# Shaping a nanobody against a probable Fe(2+)-trafficking protein

The starting design was a nanobody modelled against a largely helical surface of a probable Fe(2+)-trafficking protein from Gammaproteobacteria.

Target sequence: MSRTVFCRKYQRELEGLDEPPIPGALGTEIFDNVSKQAWLEWQAHQTLIINERHLSLIDPEARKFLREQMENFFSNQEIEQAEGYVPPEETPDEPPDEGSS

Starting nanobody: EVQLVESGGGLVQPGGSLTLSCAASGFPVRPYTNAWYRQAPGKKRELVAGQDVLLGTDYMDSVKGRFTISRDNAKNSVYLQMNSLRAEDTAVYYCATKLWVLRGGEYIQVGLWGQGTLVTVSS

Numbering runs sequentially along each chain and follows no antibody scheme. The nanobody's CDR2 loop set Leu54 and Leu55 into a mostly hydrophobic patch, while CDR3 lay along the target helix bearing Leu40, Gln43 and Ala44. From the framework, Tyr37 and Arg45 reached target Glu19.

All structures and binding effects here were computed, and none was measured. Each variant was made from, and compared with, the best design so far, called the parent sequence.

## 1. Position 100

The first variant had leucine in place of Trp100, a CDR3 residue resting against target Gln43. Predicted binding hardly changed, and tryptophan was kept. The nanobody shifted, but leucine still reached Gln43, suggesting that this contact did not need a large ring.

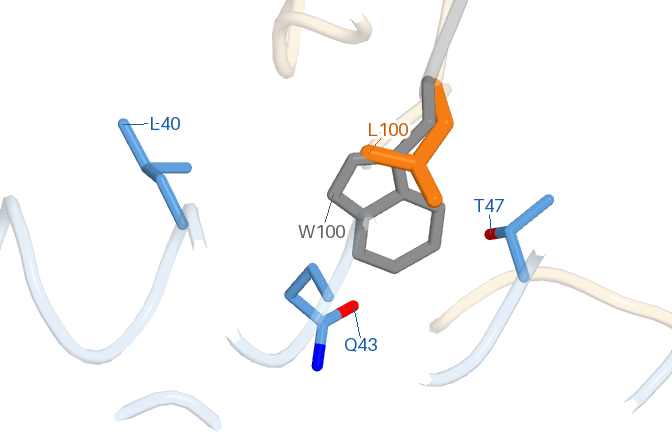
Leucine in place of Trp100 near target Leu40, Gln43 and Thr47, with the old side chain gray, the new one orange and target residues blue. Throughout, dashed lines are the polar contacts of just the one model drawn; a bond that most other predictions lack is treated as absent in the text.

## 2. Positions 54 and 55

Tyrosine in place of Leu54 was paired with glutamate in place of Leu55. On the target, Leu54 had touched Trp42, Arg63, Leu66, Arg67 and Met70, and Leu55 had touched Pro21, Ile22, Leu26, Ile30, Trp39 and Met70. The pair was predicted to diminish binding and was dropped. No reliable structure emerged. Burying a charge among nonpolar residues is usually costly, though the bulkier tyrosine could also have been responsible.

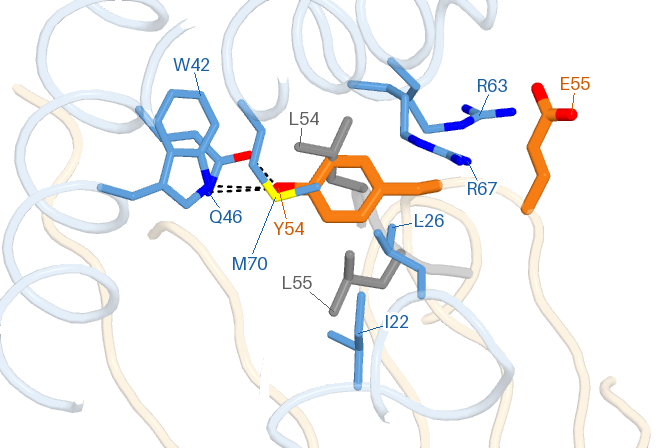
Tyrosine in place of Leu54 and glutamate in place of Leu55, with target residues including Ile22, Leu26, Trp42 and Met70.

## 3. Position 52

Isoleucine was tried in place of Asp52, a CDR2 residue that only grazed target Ile22. By the model, this variant was less likely to bind, so aspartate stayed. The complex was too uncertain to interpret, and the faint original contact does not explain the loss.

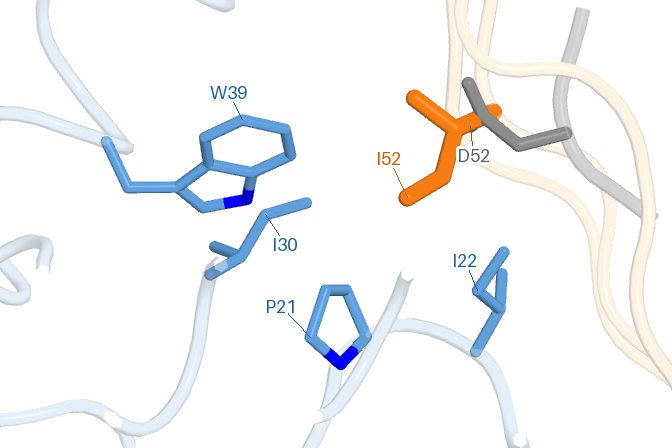
Isoleucine in place of Asp52, near target Pro21, Ile22, Ile30 and Trp39.

## 4. Position 55

Glycine in place of Leu55 removed the side chain lying among target Ile22, Leu26, Trp39 and their neighbors. The variant was expected to be a weaker binder and was set aside. Its placement was unresolved, but glycine probably left the hydrophobic patch uncovered and loosened the loop.

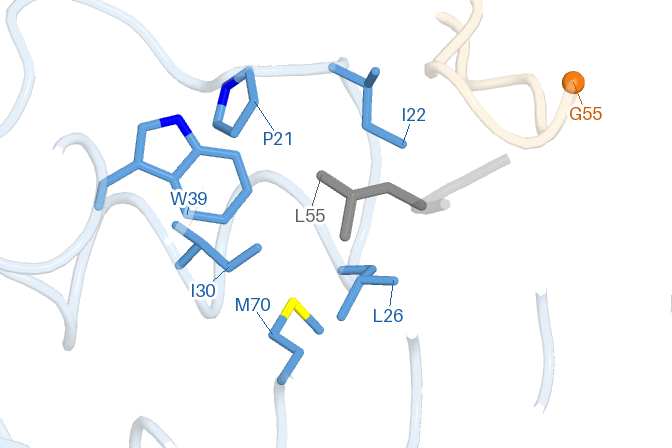
Glycine in place of Leu55, overlaid on the parent complex with target Pro21, Ile22, Leu26, Ile30, Trp39 and Met70.

## 5. Positions 100 and 110

This variant carried proline in place of Trp100, which touched target Gln43, and lysine in place of Val110, which had no lasting target contact. Together they were predicted to boost binding, and the variant became the parent sequence.

The nanobody shifted, seating Pro100 against target Leu40, Gln43 and Ala44. Its Arg30 reached target Leu57, while its Thr33 met target Pro21 and hydrogen-bonded to Gln43. Lys110 found no steady partner. A compact, rigid proline may have fitted the helix better, although this variant could not separate the two mutations.

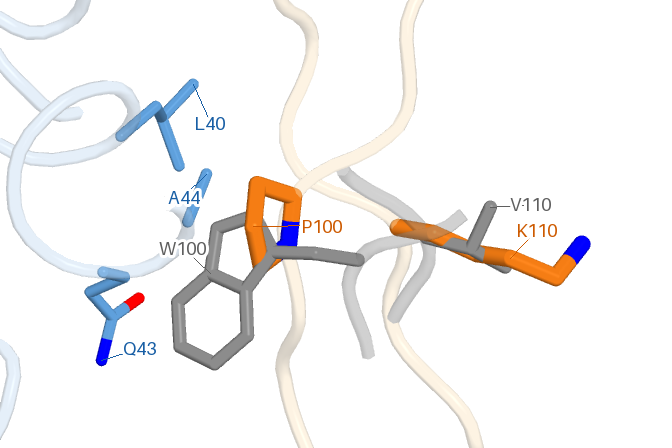
Proline in place of Trp100 and lysine in place of Val110, with the old binder overlaid on the new complex beside target Leu40, Gln43 and Ala44.

## 6. Position 50

Next came tryptophan in place of Gly50, which brushed target Ile22 and Pro23 from CDR2. The model made this variant far less likely to bind, and glycine remained. No dependable arrangement was found, plausibly because the target loop passed too close to admit a large side chain.

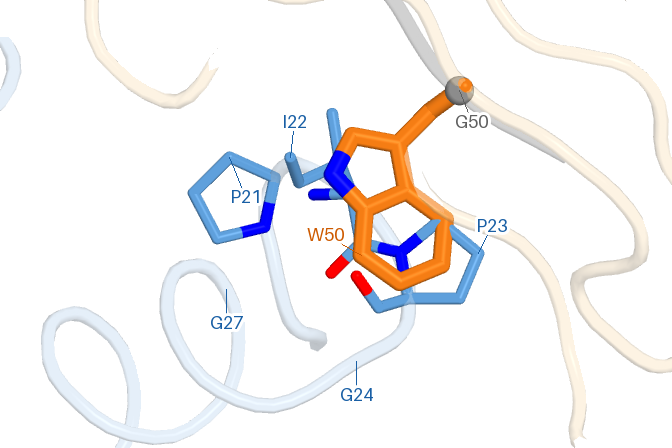
Tryptophan in place of Gly50, overlaid on the parent complex with target Pro21, Ile22, Pro23, Gly24 and Gly27.

## 7. Position 54

Aspartate was put in place of Leu54, which nestled among target Trp42, Arg63, Leu66, Arg67 and Met70. Predicted binding fell sharply, and the mutation was discarded. The model could not settle on a complex. Despite the nearby arginines, the site probably called for nonpolar surface, which a short, charged side chain cannot supply.

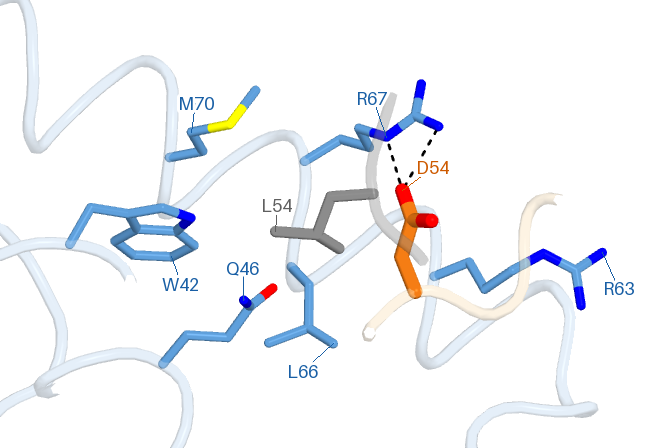
Aspartate in place of Leu54, near target Trp42, Gln46, Arg63, Leu66, Arg67 and Met70.

## 8. Positions 54 and 109

Phenylalanine in place of Leu54, in that same pocket, accompanied valine in place of Gln109, which lay against target Leu40. A much weaker binder was expected, so neither was kept. The geometry was uncertain. A rigid ring may have fitted the pocket poorly, but the valine could have contributed too.

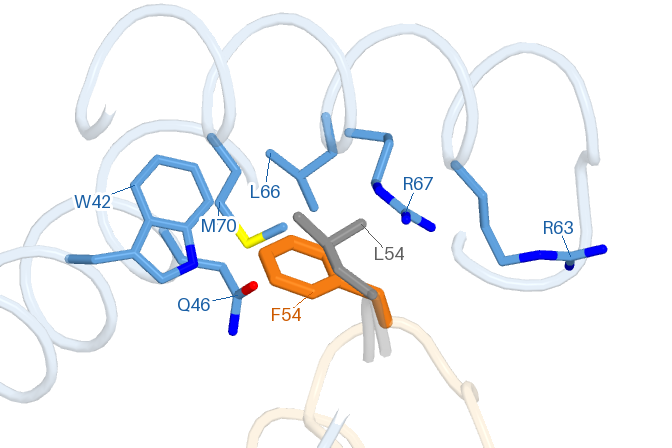
Phenylalanine in place of Leu54, overlaid on the parent complex with target residues including Trp42, Leu66 and Met70.

## 9. Position 107

Phenylalanine in place of Tyr107 removed the hydroxyl from a CDR3 ring touching target Gln37, Leu40, Glu41 and Ala44. By the model, binding was about as likely as before, and the parent sequence stood. The ring exchanged target Gln37 for Pro87, and nanobody Val53 gained a backbone hydrogen bond to target Arg63. The hydroxyl apparently mattered little.

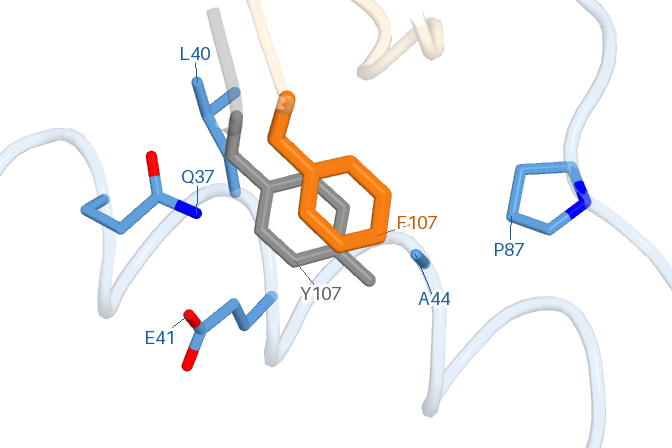
Phenylalanine in place of Tyr107, with the old binder overlaid on the new complex beside target Gln37, Leu40, Glu41, Ala44 and Pro87.

## 10. Positions 54 and 102

Tryptophan in place of Leu54, beside target Trp42 and Met70, was combined with phenylalanine in place of Leu102, which skimmed target Glu89. These mutations were predicted to diminish binding greatly and were not retained. No trustworthy structure resulted. Crowding at position 54 seemed the likelier cause, though neither mutation was tested alone.

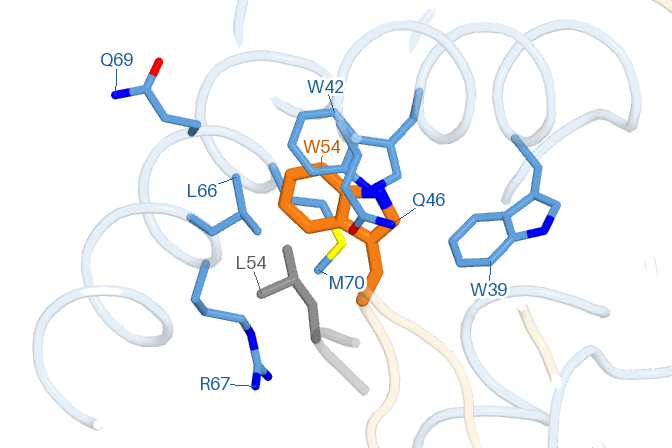
Tryptophan in place of Leu54, overlaid on the parent complex with target residues including Trp39, Trp42, Leu66 and Met70.

## 11. Position 100

Leucine was tried in place of Pro100, which sat against target Leu40, Gln43 and Ala44. The variant was far less likely to bind, by the model, and proline stayed. Its contacts could not be assigned. Leucine had matched tryptophan in the starting design, so the shifted arrangement from variant 5 probably depended on proline's compact shape or constrained backbone.

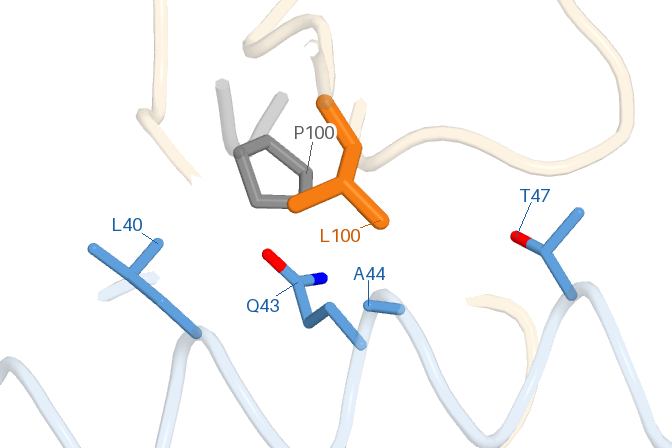
Leucine in place of Pro100, overlaid on the parent complex with target Leu40, Gln43, Ala44 and Thr47.

## 12. Position 108

Leucine in place of Ile108 altered a CDR3 residue in glancing contact with target Leu40. Expected binding was essentially unchanged, and isoleucine was retained. Leucine's contact was equally slight, as might suit a tolerant edge position. Elsewhere, nanobody Tyr107 gained a backbone hydrogen bond to target Gln37, while nanobody Arg30 left target Leu57.

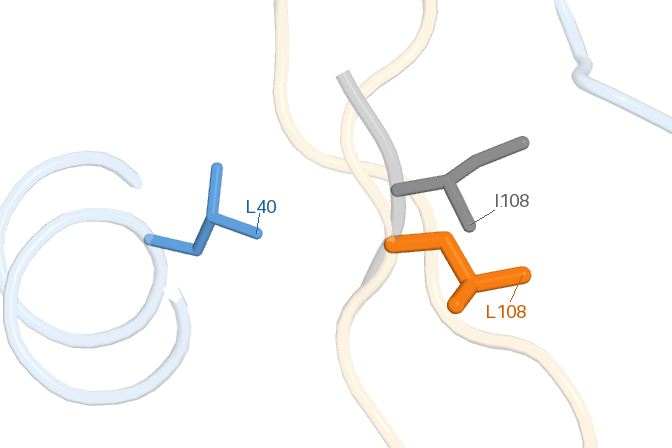
Leucine in place of Ile108, beside target Leu40.

## 13. Position 111

Lysine was introduced in place of Gly111, a CDR3 residue with no consistent target contact. This variant was expected to be a stronger binder and became the parent sequence.

Lys111 formed a salt bridge with target Glu19, while nanobody Arg45 lost its own. The nanobody's Lys98 hydrogen-bonded to the backbone of target Pro20, and its Pro31 and Tyr32 met target Ile50 and Thr47, respectively, although its Thr33 left target Pro21. The gain may have reflected both a better-placed positive charge and these wider adjustments.

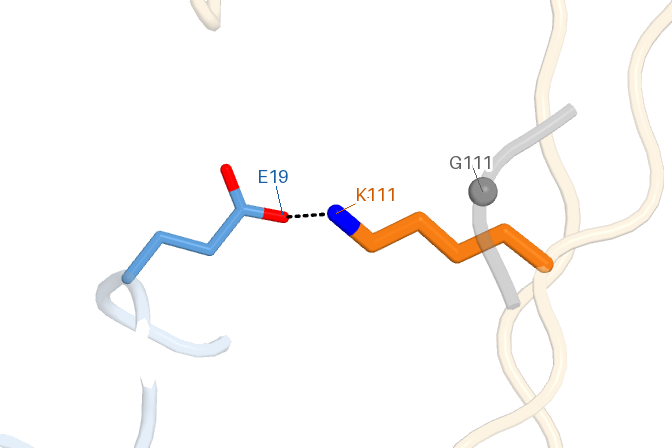
Lysine in place of Gly111, beside target Glu19.

## 14. Positions 50 and 54

Arginine in place of Gly50, at the edge of target Ile22 and Pro23, came with histidine in place of Leu54, then touching target Trp42, Leu66, Arg67 and Met70. The model predicted a steep loss of binding, and both were dropped. It gave no credible complex. Arginine may have crowded the target loop, histidine may have been too polar for the pocket, or both.

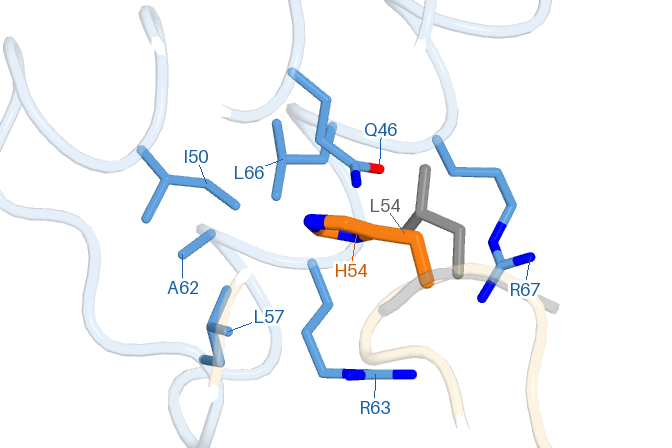
Histidine in place of Leu54, overlaid on the parent complex with target residues including Gln46, Arg63, Leu66 and Arg67.

## 15. Position 107

Phenylalanine in place of Tyr107 was tried again, now alongside Lys111. The tyrosine lay across target Leu40, Glu41 and Ala44 and made a backbone hydrogen bond to Gln37. Predicted binding held level, so tyrosine remained. Phenylalanine preserved all these contacts, again suggesting a dispensable hydroxyl, though nanobody Pro31 lost touch with target Ile50.

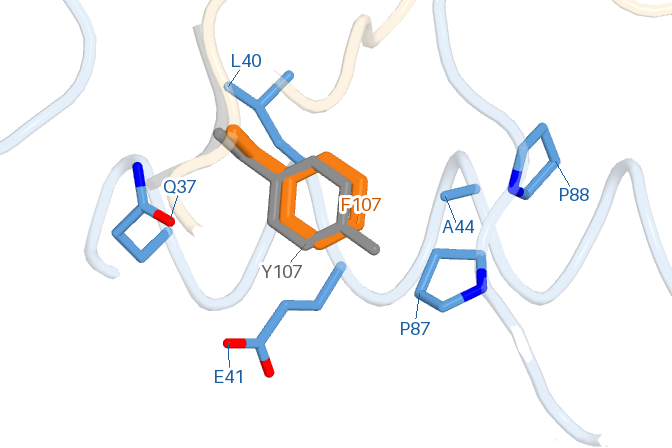
Phenylalanine in place of Tyr107, near target Gln37, Leu40, Glu41, Ala44, Pro87 and Pro88.

## 16. Position 31

Leucine was put in place of Pro31, a CDR1 residue touching target Thr47 and Ile50. The mutation was predicted to boost binding greatly and was carried forward.

Leu31 leaned on target Ile50 alone. Nanobody Tyr32 and Val53 parted from target Thr47 and Ile50, respectively, and nanobody Asp52 lost a hydrogen bond to target Gln43. These contacts do not explain so large a gain. Leucine may have covered Ile50 better, or removing proline may have relaxed the loop.

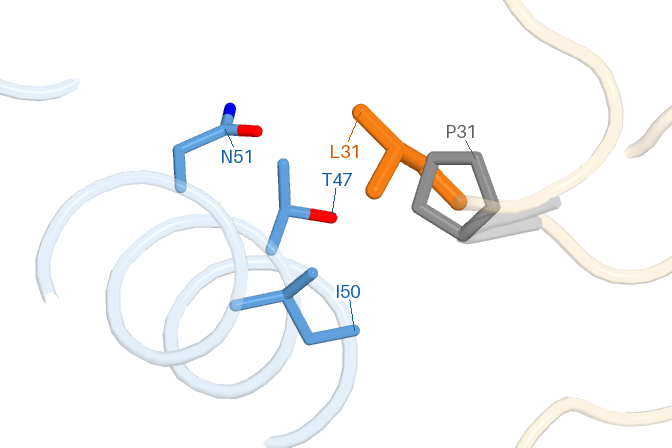
Leucine in place of Pro31, near target Thr47, Ile50 and Asn51.

## The resulting design and the target's preferences

Variant 16 was the best overall, carrying Leu31, Pro100, Lys110 and Lys111. By the model, it was far more likely to bind than the starting design, and its interface was predicted with confidence.

Final nanobody: EVQLVESGGGLVQPGGSLTLSCAASGFPVRLYTNAWYRQAPGKKRELVAGQDVLLGTDYMDSVKGRFTISRDNAKNSVYLQMNSLRAEDTAVYYCATKLPVLRGGEYIQKKLWGQGTLVTVSS

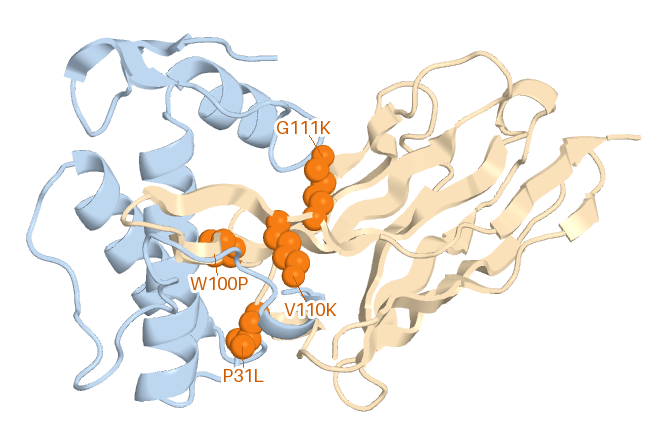
The whole final complex, with the target pale blue, the nanobody pale orange and side chains that differ from the start as orange spheres.

The predictions favor leucines at nanobody positions 54 and 55, covering the target's hydrophobic surface around Ile22, Trp39, Leu66 and Met70. Along the target helix from Leu40 to Ile50, they favor a binder with proline at 100, leucine at 31 and either tyrosine or phenylalanine at 107. Polar contacts completed the modelled interface: nanobody Thr33 hydrogen-bonded to target Gln43, while nanobody Tyr37 and the positively charged Lys98 and Lys111 engaged target Glu19.

The predictions argue against aspartate at nanobody position 54, glycine at 55, isoleucine at 52, bulk at 50 and leucine in place of Pro100. Aromatic rings at 54 and glutamate at 55 also appear best avoided, although each was tried only alongside another mutation.